Target, a Bacteroidota acylphosphatase: MNSLTRAGITVSGRVQGVGFRMWVKHQARSLDLSGFVRNCPDGSVYVEAEGGKEHVMQLISLCSTGPERSQVVDISYSFMPPTGTPEFIIR

Starting nanobody, numbered sequentially: QVQLQESGGGLVQAGGSLRLSCAASGSTSGINLMGWYRQAPGKEREFVAGIFRKGTTQYADSVKGRFTISRDNDTVYLQMNSLKPEDTAVYYCAAYVVIYRGNPYVETYWGQGTQVTVSS

This is the structural model for those sequences.
């Protein structure tokens, strides 16, 4: 088994109220990633994703684009220790 | 399709510097994220540094303060300073392309790798 990778991802711009969280959940599950996505009080969207390193990096690349109705202005990410989370959820 | 060509590897003494280059060619307009990974013998390939098209960078903790990733259009560079024997590895360039065809997906492209050897 390959080791797990976990990343925290923050996206800003026109990213709330545009279906971003549902879209991320769909992408993450299709990449066999666990974790969560939530809206932040400052208008950004925060994602934690855990799974294979390549799939985590692919989700990061997808988040930099976002769904069609969104406009991503900025994105950042950082790696963190995995937790063994079994599912991907919206919070 | 994207092709990646690394260059700049070699043998250097500890404390020395090297600059790696990765030139992307082909259908490069869709590349949002490029980066460097490395693989030492017997170890898993590990993330070194990444850069978004917009310029935001990330680094592995083991290289922060010593390595700098930069980008000029479709060429990505890794300036490696204060090199240590632990930095010895094959360094790979990666590019991530979002393909939008109903449901989006990502294609990951890899270079062939360039050897960096840091002698004590």
């Amino acid at each position: 088994m390959n080791s797990l990778t976990r990343a925290g991802i923050t996206v800003s711009g026109r990213v709330q109220g545009v279906g971003f969280r549902m879209w991320v959940k769909h992408q993450a599950r299709s990449l066999d990633l666990s974790g969560f996505v939530r809206n932040c009080p400052d208008g950004s969207v925060y994602v934690e994703a855990e799974g294979g390193k390549e799939h985590v990096m692919q989700l990061i690349s997808l988040c930099s684009t976002g769904p069609e109705r969104s406009q991503v202005v900025d994105i950042s990410y950082s790696f963190m220790p995995p937790t063994g989370t079994p599912e991907f959820i919206i919070r | 399709q994207v092709q990646l060509q690394e260059s700049g590897g070699g043998l250097v003494q500890a404390g020395g510097s090297l600059r790696l280059s990765c030139a992307a060619s082909g259908s490069t307009s869709g590349i949002n994220l490029m980066g460097w990974y490395r693989q030492a013998p017997g170890k898993e390939r590990e993330f070194v540094a990444g850069i978004f098209r917009k310029g935001t960078t990330q680094y592995a903790d083991s290289v922060k303060g010593r390595f700098t990733i930069s980008r000029d259009n479709d060429t990505v560079y890794l300036q490696m300073n204060s090199l240590k024997p632990e930095d010895t590895a094959v360094y790979y360039c990666a590019a991530y392309v979002v393909i939008y065809r109903g449901n989006p997906y990502v294609e990951t492209y890899w270079g062939q790798g360039t050897q960096v050897t840091v002698s004590s």

All structures and effects here are computed, not measured, with each effect taken from a comparison of predicted interfaces.

## Y96L/P104L/V106H

Predicted affinity decreases sharply for the CDR3 mutant Y96L/P104L/V106H. In the template, here the starting nanobody, Y96 lies against target M57, P104 against target W23 and L62, and V106 against target Q58 and L62. The mutant cannot be placed reliably, and no single substitution can be blamed.

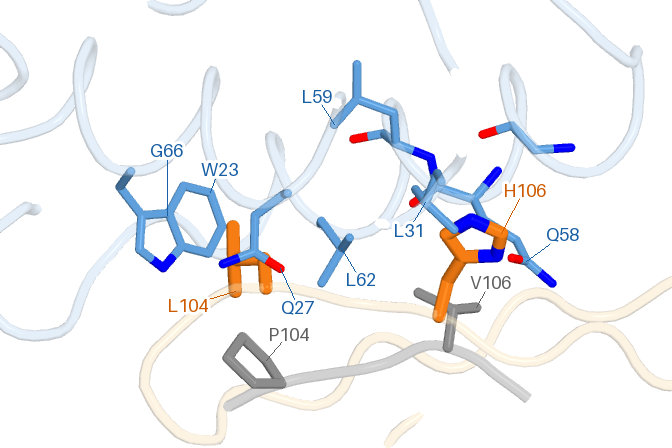
P104L and V106H overlaid on the template pose near target W23, Q58 and L62, with old side chains gray, new ones orange and target residues blue. The close-ups each come from a single predicted structure, whose polar contacts are dashed; the text goes by what most predictions agree on, which may be fewer bonds.

## P104L

On its own, P104L decreases predicted affinity. The proline nestles against target W23 and L62, whereas leucine only grazes these and the target's Q27, T65 and G66. Proline's compact ring probably fits this hydrophobic patch better, and may also hold CDR3 in shape.

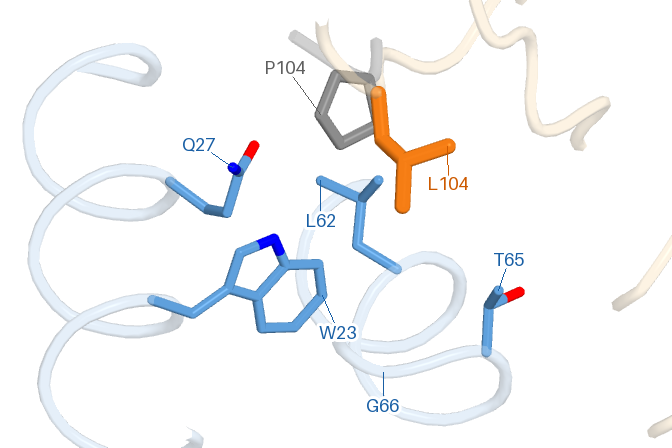
P104L beside target W23, Q27, L62, T65 and G66.

## K54I/Q58A

With K54I/Q58A in CDR2, predicted affinity decreases. Binder K54 hydrogen-bonds to the backbone of target V72 and V73; isoleucine cannot, and rests on target D74 instead. Binder A58 still meets target Y77, but has less surface to offer than glutamine. Either change could account for the loss.

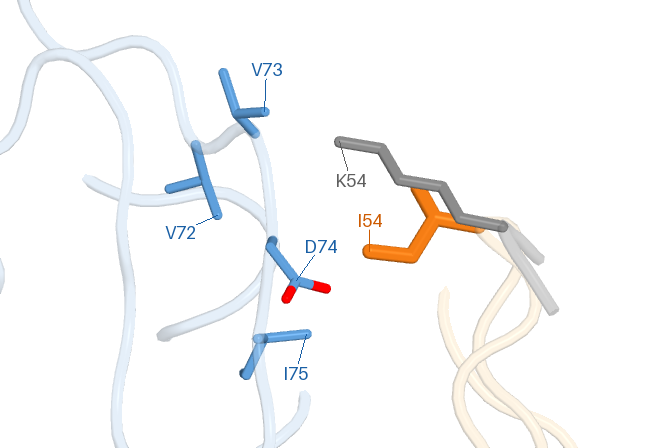
K54I beside target V72, V73, D74 and I75.

## N32F/P104I

N32F/P104I brings a large decrease in predicted affinity and leaves the binding mode uncertain. Binder N32, in CDR1, loses the amide that hydrogen-bonds to target T65, and a phenyl ring may be too bulky beside that helix. The proline contacting target W23 and L62 is removed too.

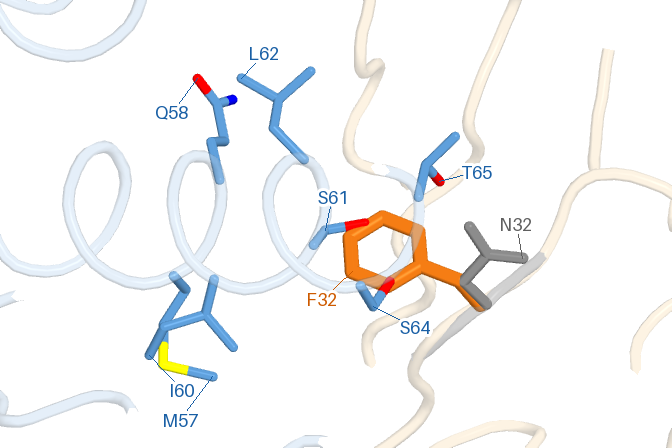
N32F overlaid on the template pose near target S61, S64 and T65.

## Y96F/P104S/T108S

For Y96F/P104S/T108S, predicted affinity decreases steeply, with no dependable model of the complex. Binder Y96 loses its hydroxyl near target M57, and T108, which hydrogen-bonds to target Q58, loses a methyl. Serine at 104 offers little to the hydrophobic target W23 and L62, though its share of the loss is unknown.

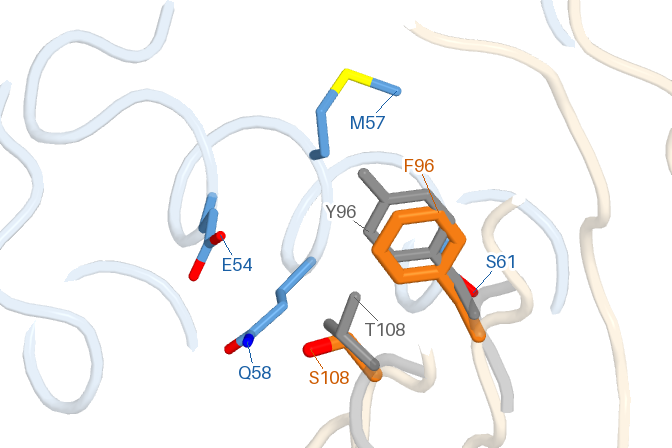
Y96F and T108S near target E54, M57, Q58 and S61.

## N32F/Y96F/Y100V

Combining N32F/Y96F/Y100V greatly decreases predicted affinity, and the nanobody's position becomes unclear. Binder Y100 has no consistent target contact in the template, while N32 bonds to target T65 and Y96 covers target M57. Both phenylalanine substitutions recur from earlier weakened mutants, but neither is isolated.

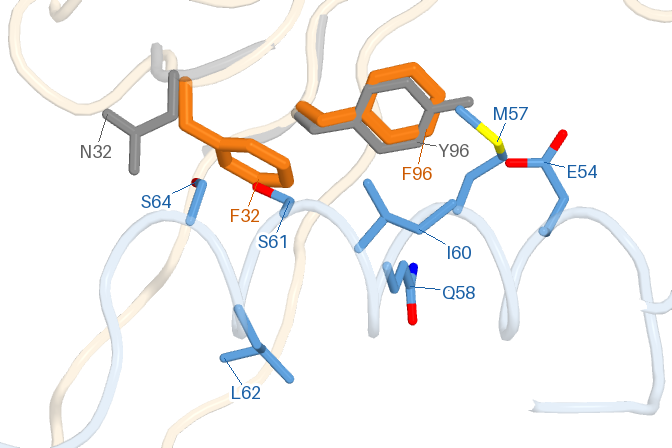
N32F and Y96F overlaid on the template pose near target M57, S61 and S64.

## T56S/R101D

Predicted affinity increases with T56S/R101D. In CDR2, T56 only brushes target D74 and I75, whereas serine hydrogen-bonds to D74, perhaps because its hydroxyl turns more freely without the methyl. Binder residue 101 makes no lasting contact before or after, although the charge reversal could act indirectly. The backbone of binder V106 also gains a hydrogen bond to target Q58. Both substitutions enter the template.

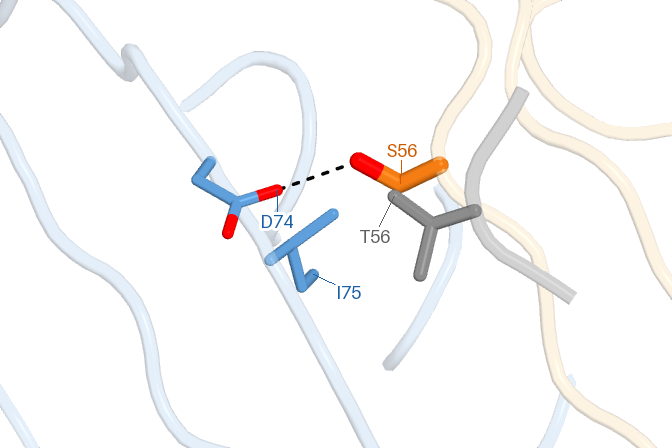
T56S beside target D74 and I75.

## F52Y/V98L/Y100F

F52Y/V98L/Y100F decreases predicted affinity by a wide margin, and no clear binding mode emerges. Binder F52 sits among target I60, S64, I75 and Y77, a mostly hydrophobic site that may not accommodate an added hydroxyl. The mutant also enlarges V98, which lightly touches target S61, L62 and T65, and takes the hydroxyl from Y100, which in this template rests on target T65.

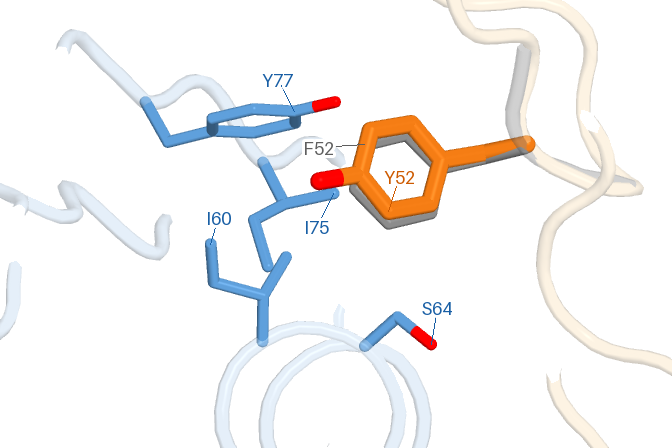
F52Y overlaid on the template pose among target I60, S64, I75 and Y77.

## Q58K/Y100F

A large decrease in predicted affinity follows Q58K/Y100F. In the template, binder Q58 lies along target Y77 and hydrogen-bonds to its backbone, and Y100 contacts target T65. Lysine can donate hydrogen bonds but, unlike glutamine, cannot accept them. That may matter, but the modelled complex is too uncertain to show it.

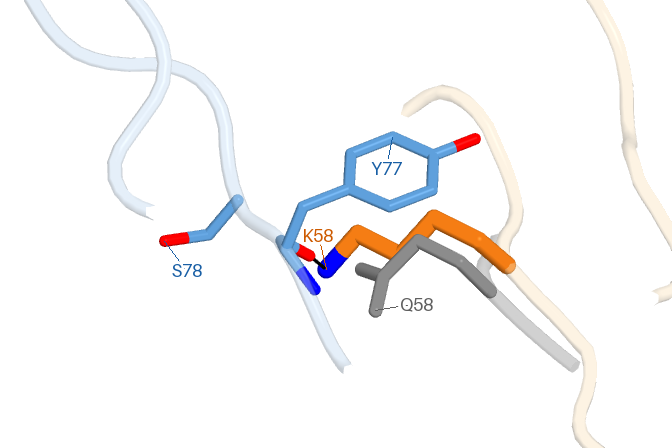
Q58K beside target Y77 and S78.

## Y100E/N103S/T108I

Under Y100E/N103S/T108I, predicted affinity decreases heavily and the placement is unreliable. Binder T108 hydrogen-bonds to target E54 and Q58, which an isoleucine side chain cannot do. Glutamate also replaces the ring against target T65 with a charge, while binder N103 has only a glancing contact with target H26 to lose.

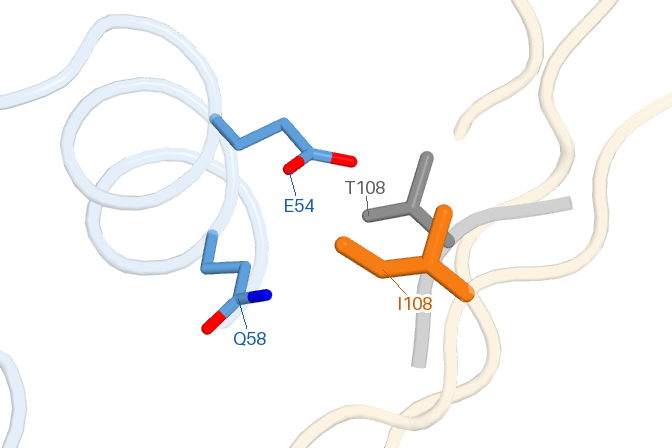
T108I beside target E54 and Q58.

## P104W/V106Y

Predicted affinity decreases strongly when P104W/V106Y is introduced. Binder P104 and V106 share target L62, with P104 also reaching target W23 and V106 target Q58. Two large aromatics may crowd this surface or reshape CDR3, though there is no trustworthy pose to confirm either.

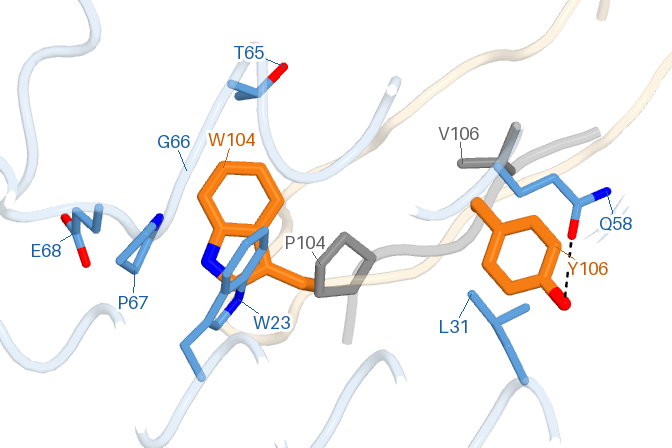
P104W and V106Y near target W23, Q58 and T65.

## Y96L/Y105V

The mutant Y96L/Y105V shows a major decrease in predicted affinity and no well-defined complex. Leucine replaces the broad ring of binder Y96 against target M57. Binder Y105 hardly reaches target L62, but could support the loop's shape, so either substitution may contribute.

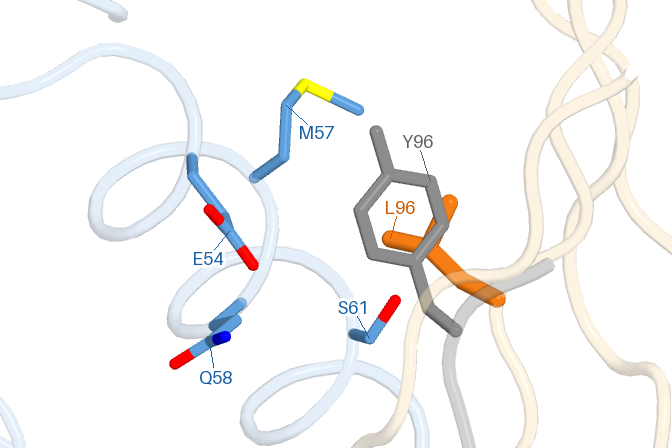
Y96L near target E54, M57, Q58 and S61.

## F52L/E107S

With F52L/E107S, predicted affinity decreases substantially. Leucine keeps the contacts of binder F52 with target I75 and Y77 but loses I60 and S64, suggesting that it underfills the site. Binder residue 107 has no stable contact in either form. New contacts of binder E44, F47 and Y96 with target M1, M57 and Q58, respectively, do not compensate.

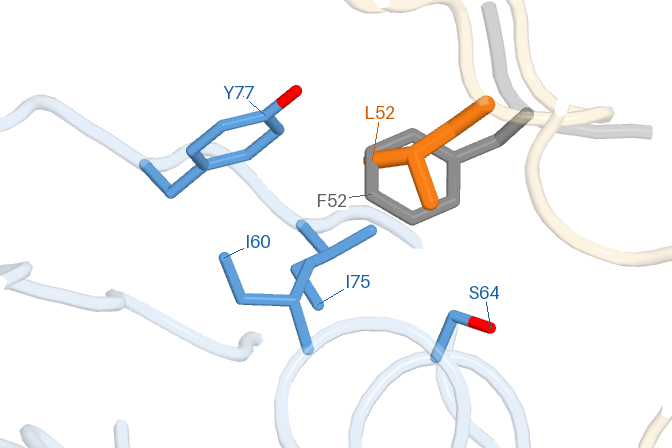
F52L among target I60, S64, I75 and Y77.

## F52Y/V106A

F52Y/V106A causes a steep decrease in predicted affinity, leaving the nanobody's orientation in doubt. Tyrosine again brings a hydroxyl toward the site around target I60 and I75. Alanine could retain the backbone bond from binder 106 to target Q58, but lacks the valine methyls that lie against target Q58 and L62.

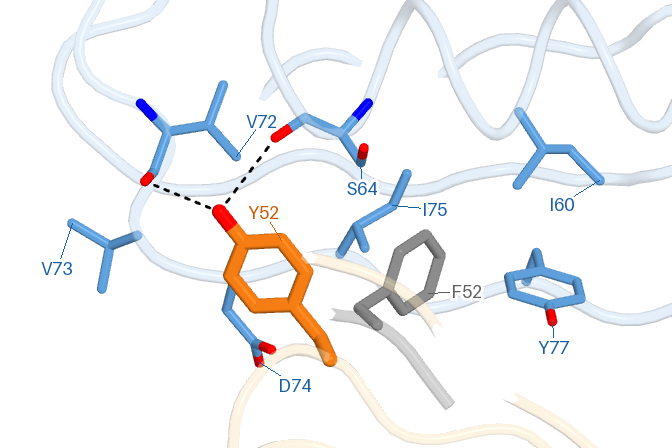
F52Y near target I60, S64, I75 and Y77.

## G30S/K54I/V97A

For G30S/K54I/V97A, predicted affinity increases. Binder residue 54 trades its hydrogen bond to the target V72 backbone for packing on target D74. Binder residues 30 and 97 make no persistent contacts either way, but may adjust their loops. Packing also appears between binder S56 and target I75, binder Y96 and target S61, and binder V98 and target L62.

All three substitutions join the template. K54I is evidently tolerated here, which points to Q58A in the earlier K54I/Q58A loss, although the backgrounds differ.

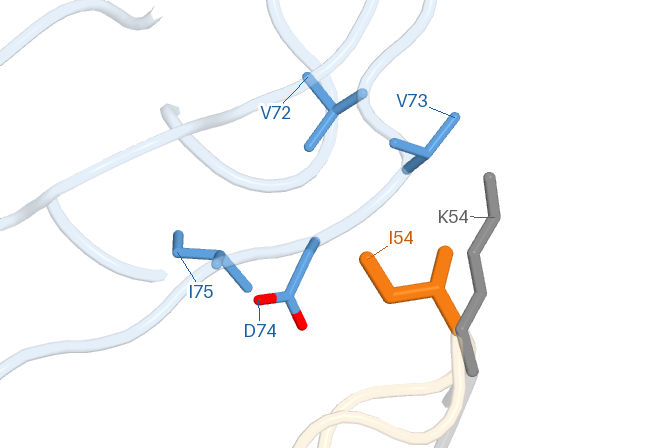
K54I beside target V72, V73, D74 and I75.

## S56H/Y96Q/P104L

Predicted affinity decreases drastically in S56H/Y96Q/P104L, whose interface cannot be modelled with confidence. Binder S56 now hydrogen-bonds to target D74 and the I75 backbone, a close fit that histidine may be too large to copy. Glutamine removes the ring at 96 from target M57 and S61, and P104L is already unfavorable alone.

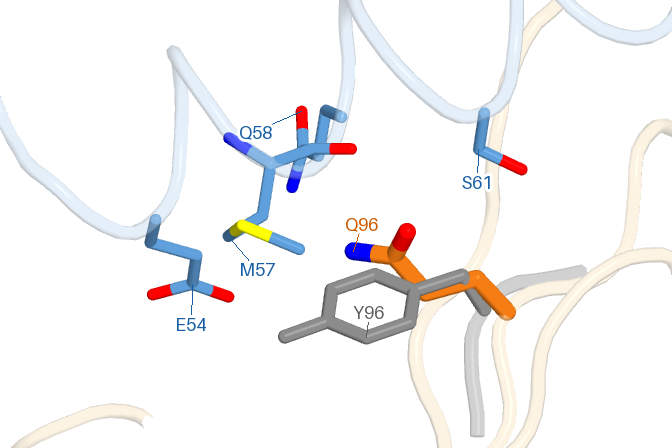
Y96Q near target E54, M57, Q58 and S61.

## Y96G

Y96G alone is enough for a large decrease in predicted affinity, with no settled pose. Glycine removes the whole side chain lying on target M57 and S61 and makes the base of CDR3 more flexible. Lost packing and a looser loop are both plausible causes.

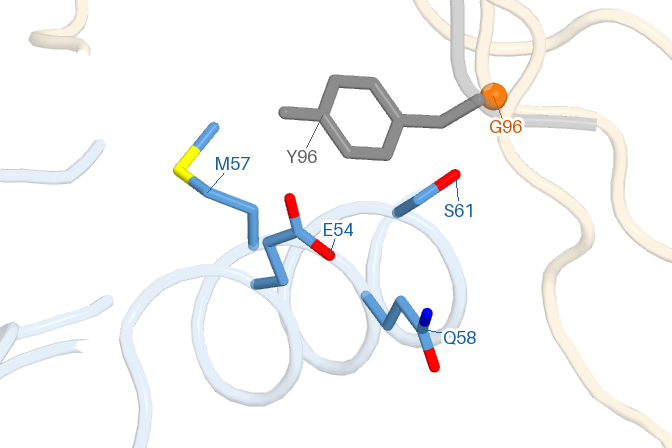
Y96G near target E54, M57, Q58 and S61.

## N32A

The single substitution N32A increases predicted affinity and is kept. In the template, binder N32 hydrogen-bonds to target S61, S64 and T65; alanine only skims them. Binder V98 gains packing on target T65, while binder L33 and Y96 lose target S61 and binder F47 loses target F79.

These contacts do not readily explain the gain. One possibility is that a small side chain lets the helix sit more comfortably and avoids the cost of stripping water from an amide, which would also fit the poor results of the N32F mutants.

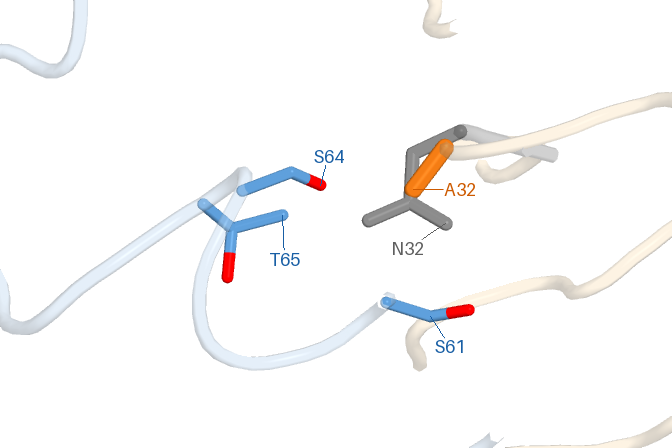
N32A beside target S61, S64 and T65.

## The resulting design

The best design carries G30S/N32A/K54I/T56S/V97A/R101D, with a large increase in predicted affinity over the start and a confidently modelled interface.

Its sequence: QVQLQESGGGLVQAGGSLRLSCAASGSTSSIALMGWYRQAPGKEREFVAGIFRIGSTQYADSVKGRFTISRDNDTVYLQMNSLKPEDTAVYYCAAYAVIYDGNPYVETYWGQGTQVTVSS

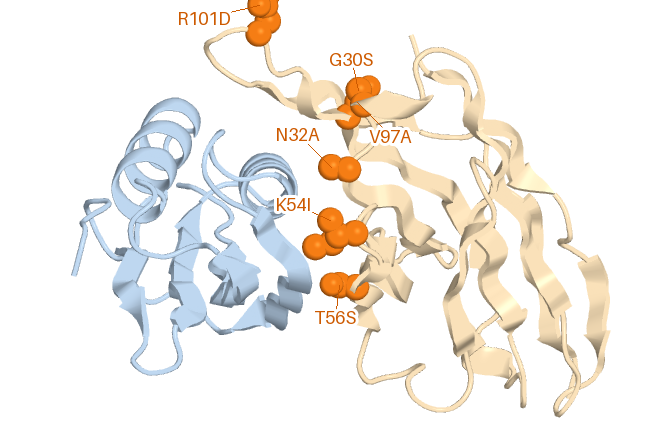
The whole complex, with the target pale blue, the binder pale orange and the side chains that differ from the start as orange spheres.

## What this target wants

Against the target's helices, the predictions favor a CDR3 with Y96 on target M57, V98 on target S61, L62 and T65, compact P104 on target W23, Q27 and L62, and V106 on target Q58 and L62. T108 supplies a hydroxyl for target E54. The evidence is most direct for Y96 and P104, each tested singly. In CDR1, alanine at 32 is preferred to asparagine despite the lost hydrogen bonds.

Along the target's strand, they favor phenylalanine at binder 52, filling the site between target I60, S64, I75 and Y77. Around it, binder I54 covers target V72 and D74, small polar S56 bonds to target D74 and the I75 backbone, and binder Q58 bonds to the target Y77 backbone, with framework F47 against the same residue.

The predictions argue against replacing P104 or stripping away the Y96 ring. Less directly, since these come from combined substitutions, they disfavor bulk at binder 32, 56 and 106, tyrosine or leucine at 52, and loss of the polar groups at 58 and 108.